A tyrosine in a loop just past a helix marks this site on a dienelactone hydrolase family protein from Actinomycetes. Around it lie small and nonpolar side chains, an alanine-rich strand and a loop bearing a proline. The structures and outcomes below all come from a predictive model, and real binding could differ.

Target sequence: MPNIIDVVTTPDGTCTVHLFTPDGPESQVPWPAVVMYPDAGGVRDTFEQMAAKLAGFGYAVLLPDVYYRTADWAPFDMATVFSDPKERGRLFSMIGSVTPDRMAADAGAFFDYLAARPEVAGERFGVCGYCMGGRTSLMVAGRLPDRVAAAAS

Starting binder, a 68-residue minibinder: DEFEFVDDDGDYVYYYYDDDDDGYYYYFVMVGNVMLLVNISKSDASEEAVKEALKKAKKFARNVQQLV

Structure prediction before any mutation:
Amino acid sequence: MPNIIDVVTTPDGTCTVHLFTPDGPESQVPWPAVVMYPDAGGVRDTFEQMAAKLAGFGYAVLLPDVYYRTADWAPFDMATVFSDPKERGRLFSMIGSVTPDRMAADAGAFFDYLAARPEVAGERFGVCGYCMGGRTSLMVAGRLPDRVAAAAS
Amino acid sequence: DEFEFVDDDGDYVYYYYDDDDDGYYYYFVMVGNVMLLVNISKSDASEEAVKEALKKAKKFARNVQQLV
Repeated sequence: MPNIIDVVTTPDGTCTVHLFTPDGPESQVPWPAVVMYPDAGGVRDTFEQMAAKLAGFGYAVLLPDVYYRTADWAPFDMATVFSDPKERGRLFSMIGSVTPDRMAADAGAFFDYLAARPEVAGERFGVCGYCMGGRTSLMVAGRLPDRVAAAAS
Repeated sequence: DEFEFVDDDGDYVYYYYDDDDDGYYYYFVMVGNVMLLVNISKSDASEEAVKEALKKAKKFARNVQQLV
């Protein structure tokens, strides 16, 4: 479960984000922070679990709904999405909406959000992701080198 | 310009830079199956700073590796 569900204002609107933070008696603020980008299936239980696990290693982890430009988008069943032509079409439409320019602009807003939090350390952050999210992470690191210390893909 | 070296941990590290652009060095290293990119400001790129940045970033990459 995320510790906090919040919103981040971007140039294109209001993006829902999940913030996972370290817990336990050994964790100490301020924490290094990371933006975790989901794969093509978007934010779902799998990524919330991964973000929570990464936070357990001592990071504040921000997991954004990168598909926020589509209001109330329906979750995908990743086990069957590619064998159902209608759902496959919907998935590719969502993937197509996640352009490099949009993700770079969104990332700036995510980093500003993290930098403003007193429990978060520093002004340069990590990014990570899996599949599509991994490509997004590398692109963001390249476009915003003053905001990204490291990208793990 | 592209360069490579073997760091103190024995990992192959590639790095490159553009003389006329954003003032950063870009370091690439594989940590298991995780590709790690580290951005280091040219003004802060002493040998000690690079070693420290790579050490911290490799720890991050190892933690990410454990998620899958």

The binder's fourth strand pairs with the target's backbone from Ala149 to Ser153, its third strand lies against target Pro145, and its helix covers target Lys53, Leu54, Phe57 and Tyr59. Each step makes replacements in the binder and is compared with the current lead, initially this design.

What does Asn63His do in the binder's helix? Predicted binding is about the same, so the lead stays. Like asparagine, histidine rests against target Phe57 and Tyr59 and hydrogen-bonds to the latter.

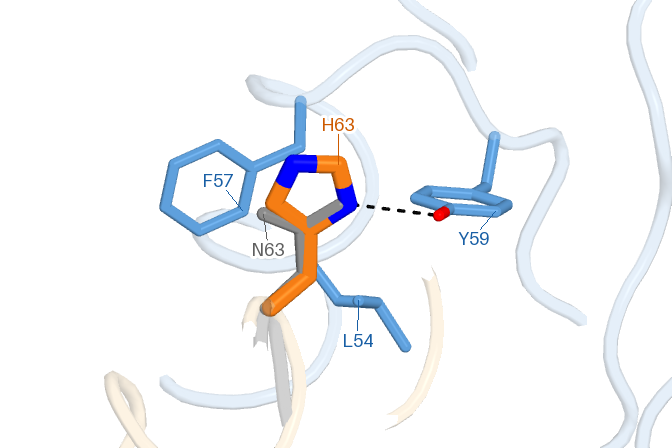
Asn63His near target Leu54, Phe57 and Tyr59, with the old side chain gray, the new one orange and target residues blue. Throughout, dashed lines are the polar contacts of just the one model drawn; the text goes by what most predictions agree on, which may be fewer bonds.

How does Val34Met fare on the binder's fourth strand? Predicted affinity holds level, and valine stays. Both side chains touch target Ala152. Binder Val64 leaves that alanine for target Leu54 and a backbone hydrogen bond to Tyr130, apparently an even trade.

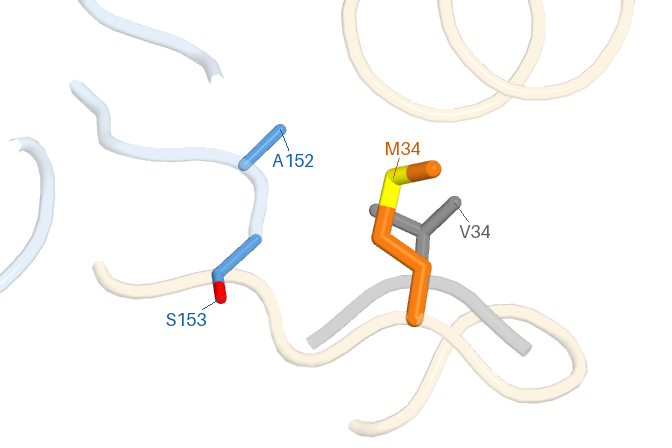
Val34Met beside target Ala152 and Ser153.

What follows from Gln66Ala in the helix? It is computed to be neutral and is not kept. Alanine still touches target Phe57, and the hydrogen bond to target Lys53 comes from the binder's backbone, so glutamine's amide seems dispensable.

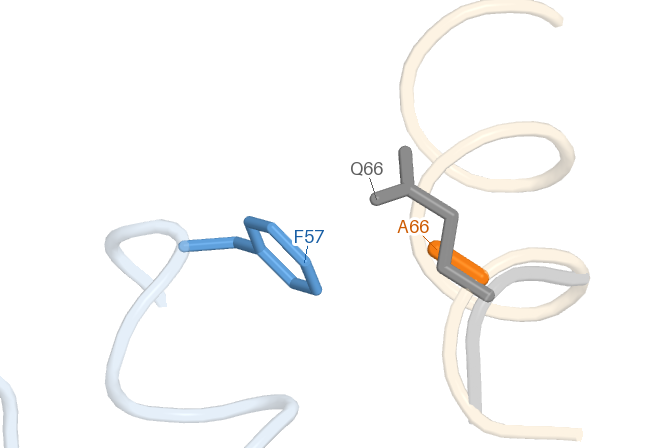
Gln66Ala beside target Phe57.

What happens when Tyr24Glu, Leu37Ala, Asn39Ile and Phe60Leu come together? Predicted binding is far weaker, and the model cannot place the binder reliably. In the lead, Tyr24 covers target Pro145 and Asp146, Leu37 meets Leu138 and Ala141, Asn39 bonds to the target's backbone, and Phe60 fills a hollow lined by target Val34, Tyr59, Gly126, Ala150 and Ala152. Lost nonpolar bulk is a plausible cause, but no replacement can be singled out.

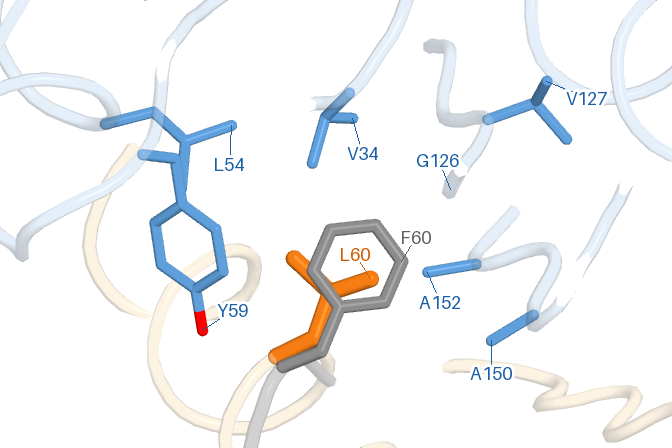
Phe60Leu among target Val34, Tyr59, Gly126, Ala150 and Ala152.

How do Tyr26Val, Val34Lys, Phe60Tyr and Ala61Tyr fare as a set? They bring a large predicted loss. Val26 no longer reaches target Pro145, Lys34 gives up Ala152 and only grazes Ser153, and binder Met35 loses its backbone bond to Ser153. Tyr60 gains a hydrogen bond to the backbone of target Val127 and Tyr61 settles against Ala152, but these additions evidently do not compensate.

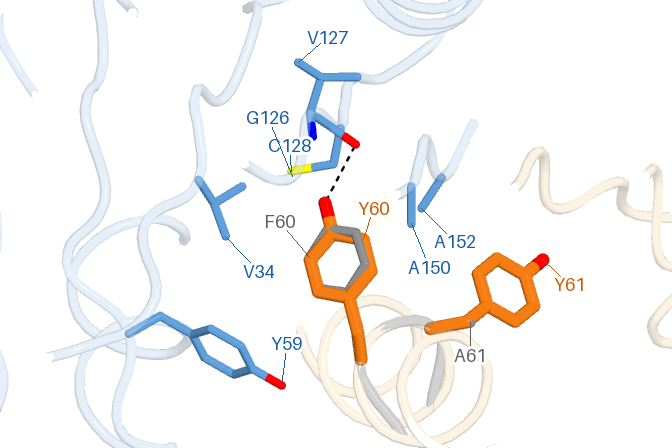
Phe60Tyr and Ala61Tyr near target Val34, Tyr59, Val127 and Ala152.

What is the effect of Ile40Val on the fourth strand? Predicted affinity increases, and this design becomes the current lead. Both residues only brush target Arg124, so the contacts do not explain the gain.

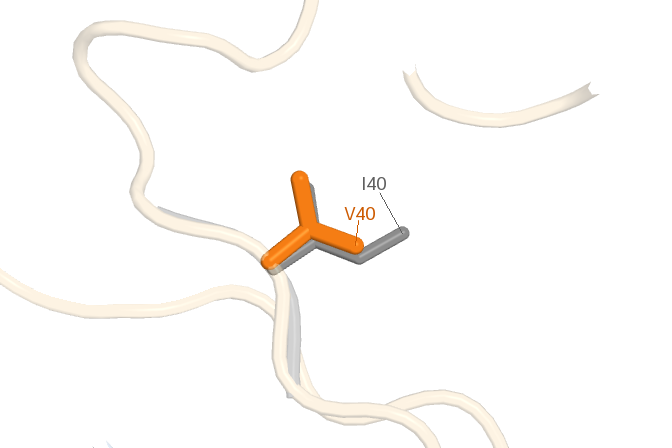
Ile40Val, with no target residue close enough to be drawn.

What comes of Phe60His, Ala61Leu, Asn63Glu and Val64Thr, all in the helix? Predicted affinity is far lower, with no dependable placement of the binder. Phe60 had filled the hollow, Ala61 had skimmed target Ala152, Asn63 had bonded to Tyr59, and Val64 had met Cys128 and Ala152. The set probably makes this face too polar for a largely hydrophobic patch.

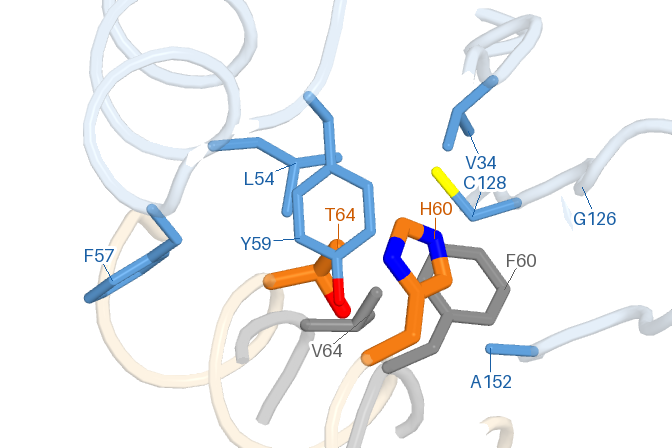
Phe60His and Val64Thr laid onto the earlier design's pose, near target Val34, Tyr59, Cys128 and Ala152.

How does Val38Met play out on the fourth strand? It is computed to be unfavorable. Either residue makes only glancing contact with target Ala149 and Ala150, leaving the cause unclear. Valine's branched side chain may simply suit a strand better.

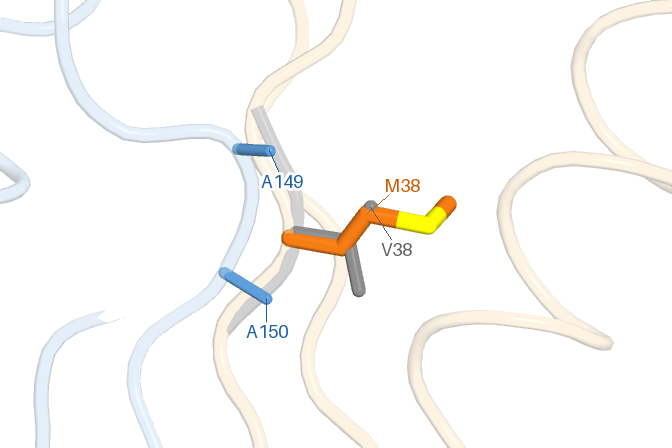
Val38Met beside target Ala149 and Ala150.

What does Asn63His do with Val40 in place? Predicted binding is stronger, and His63 joins the current lead. The contacts with target Phe57 and Tyr59, including the hydrogen bond, are unchanged. A ring may fit these aromatic neighbors well, but the same replacement was neutral earlier, so the benefit may depend on context or reflect variation between predictions.

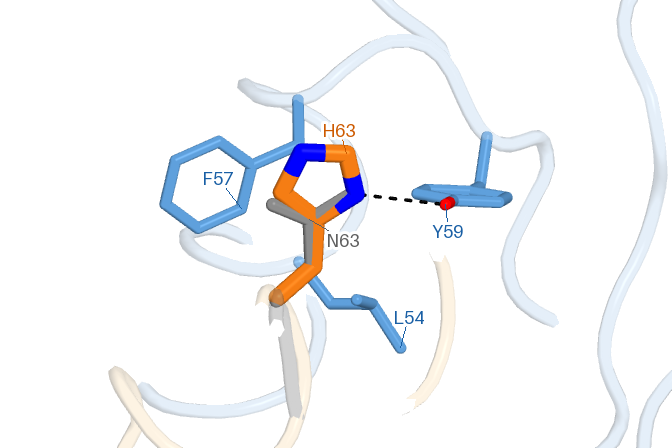
Asn63His near target Leu54, Phe57 and Tyr59.

What about Tyr26Trp on the third strand? Predicted affinity decreases. Tryptophan keeps target Pro145 and adds Ala141, while binder Tyr24 gains a hydrogen bond to the backbone of Asp146. Binder Asn39 shifts too, giving up its bond to Ala141 and its packing against Pro145 for new bonds to Arg124 and the Pro145 backbone. The larger ring may crowd this corner, though the contacts give no clear cause.

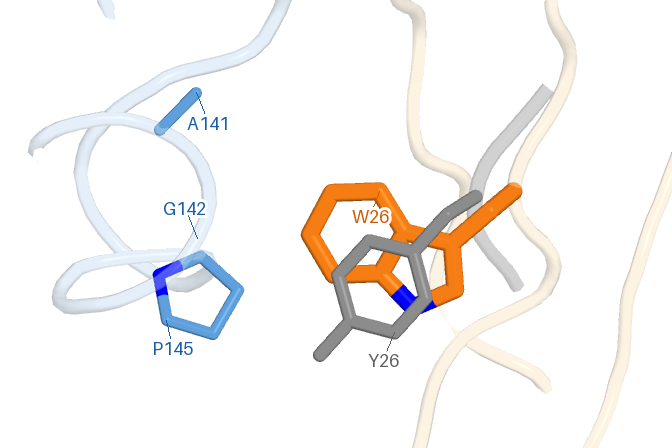
Tyr26Trp against target Ala141, Gly142 and Pro145.

Where do Tyr26Val, Val40Tyr, Lys59Leu and Leu67Asp take the design? The result is a predicted loss. Val26 again lets go of target Pro145, while binder positions 40 and 59 stay at the fringe. Asp67 keeps target Lys53 and Leu54, adds Met50 and bonds to the Leu54 backbone, but it puts a charge among nonpolar side chains. Either that or the missing ring at 26 could be responsible.

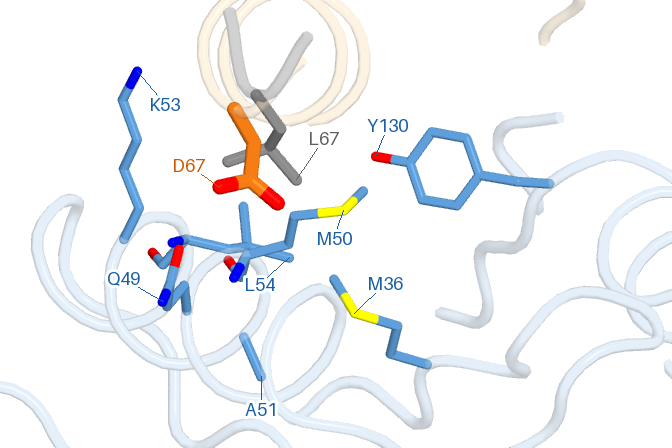
Leu67Asp among target Met50, Lys53, Leu54 and Tyr130.

How does Tyr24Trp compare on the third strand? Predicted affinity is essentially unchanged, and tyrosine stays. Tryptophan still covers target Pro145 and Asp146 and also reaches Arg124, so either aromatic ring seems adequate.

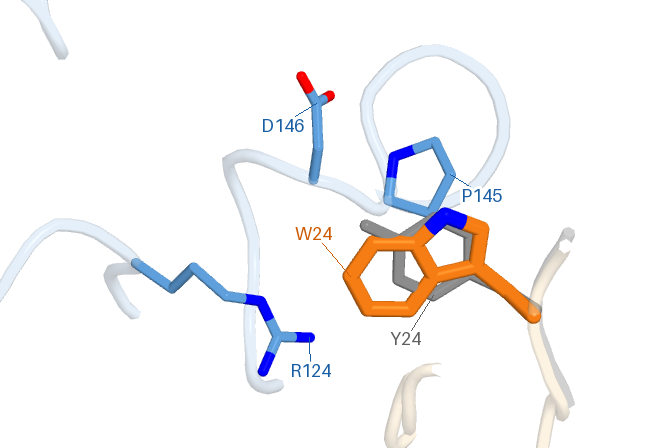
Tyr24Trp beside target Arg124, Pro145 and Asp146.

What results from Asn39Pro on the fourth strand? It is computed to make little difference and is not adopted. Proline keeps the backbone bond to target Arg124 and the contact with Pro145 but loses the hydrogen bonds to Ala141, Val148 and Ala149. Those bonds may contribute little overall, or proline's rigidity may offset their loss.

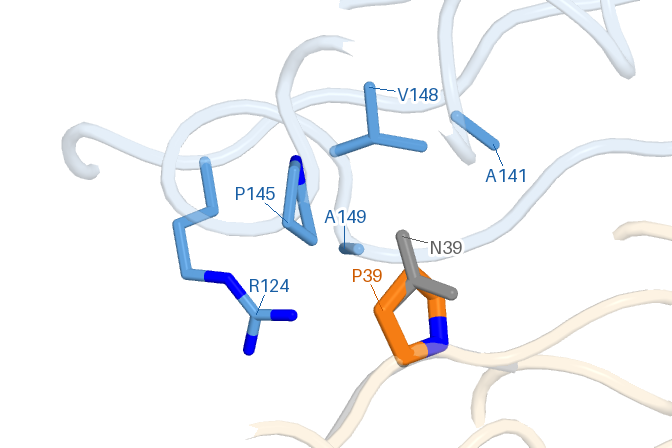
Asn39Pro near target Arg124, Ala141, Pro145, Val148 and Ala149.

How does Leu37Val affect the same strand? Predicted binding is weaker. The backbone bond to target Ala151 survives, but the shorter side chain falls short of Leu138, suggesting that leucine's reach matters.

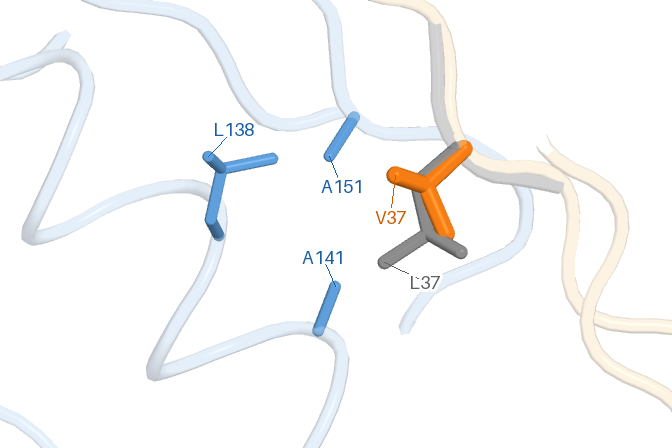
Leu37Val near target Leu138, Ala141 and Ala151.

What do Asn39Tyr, Phe60Val, Ala61Leu and Leu67Phe do together? The set is computed to be very unfavorable, and the binder's position becomes uncertain. Valine probably underfills the hollow that Phe60 occupied. Larger side chains also arrive where Asn39 met target Pro145, Ala61 skimmed Ala152 and Leu67 touched Lys53 and Leu54, so crowding is possible too.

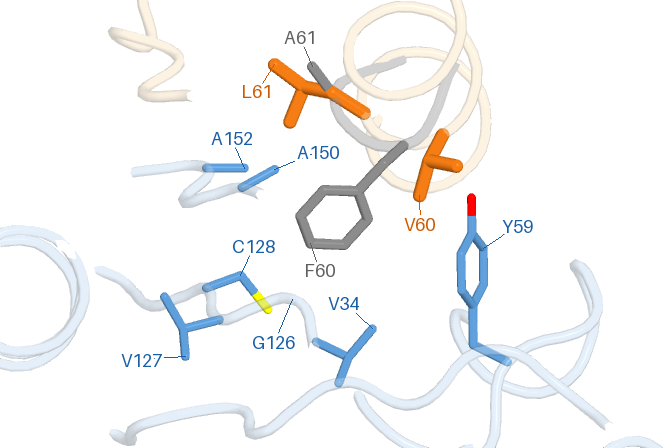
Phe60Val and Ala61Leu laid onto the earlier design's pose, near target Val34, Tyr59, Cys128 and Ala152.

What is the outcome of His63Ser in the helix? Predicted affinity is lower. Serine still touches target Phe57 but neither meets nor hydrogen-bonds to Tyr59. Histidine and asparagine do both, so serine is probably too short.

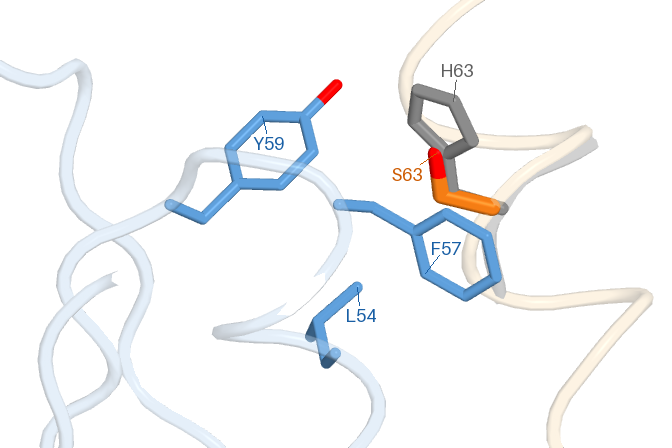
His63Ser near target Leu54, Phe57 and Tyr59.

How do Tyr15Arg, Asp22Thr, Val34Met and Val68Gln fare in combination? They give a predicted gain, and all enter the current lead. Thr22 rests on target Pro145, where the lead's aspartate had no steady contact, and Met34 reaches Ser153 as well as Ala152. Gln68 grazes target Tyr130, while position 15 has no lasting contact before or after. Binder Tyr26 now also touches target Gly142 and bonds to its backbone, and binder Met35 meets Leu138. No single replacement can take the credit, and Val34Met alone was neutral earlier.

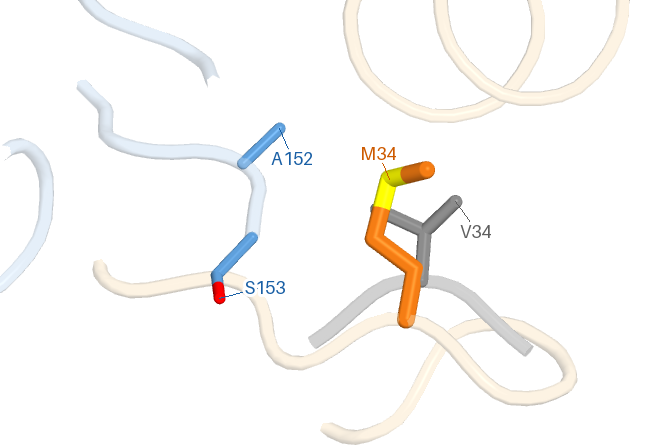
Val34Met beside target Ala152 and Ser153.

This design is the best overall, carrying Tyr15Arg, Asp22Thr, Val34Met, Ile40Val, Asn63His and Val68Gln. Its predicted binding is far stronger than the starting binder's, and its interface is modelled with confidence.

Final binder: DEFEFVDDDGDYVYRYYDDDDTGYYYYFVMVGNMMLLVNVSKSDASEEAVKEALKKAKKFARHVQQLQ

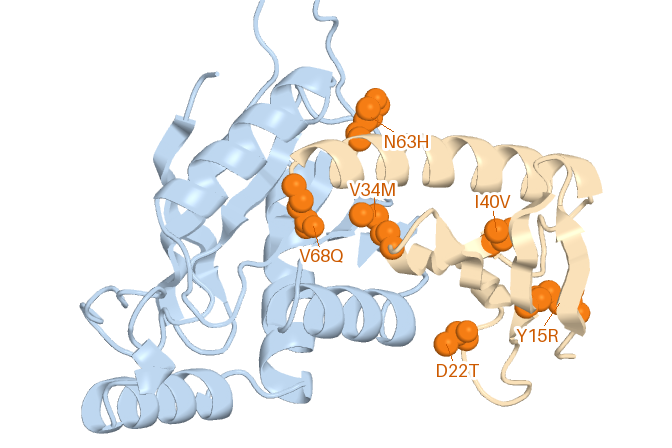
The whole final complex, with the target pale blue, the binder pale orange and side chains that differ from the start as orange spheres.

The predictions favor a binder strand that pairs with the target's backbone at Ala151 and Ser153, with a side chain as long as leucine at binder position 37 to reach target Leu138. Beside target Pro145 they favor aromatic rings on the binder: tyrosine or tryptophan at 24 and tyrosine at 26. Valine is preferred at binder positions 38 and 40, for reasons the contacts do not reveal.

In the binder's helix, they favor phenylalanine at 60 for the hollow, histidine at 63 to bond with target Tyr59, and nonpolar residues at 64 and 67. The case for 60, 64 and 67 rests only on combined replacements, although every set that removed Phe60 brought a large predicted loss. Binder positions 34, 39 and 66 show some tolerance. The predictions argue against shortening 37 or 63, enlarging 26 or 38, and, less certainly, putting polar or charged side chains against the target's hydrophobic patch.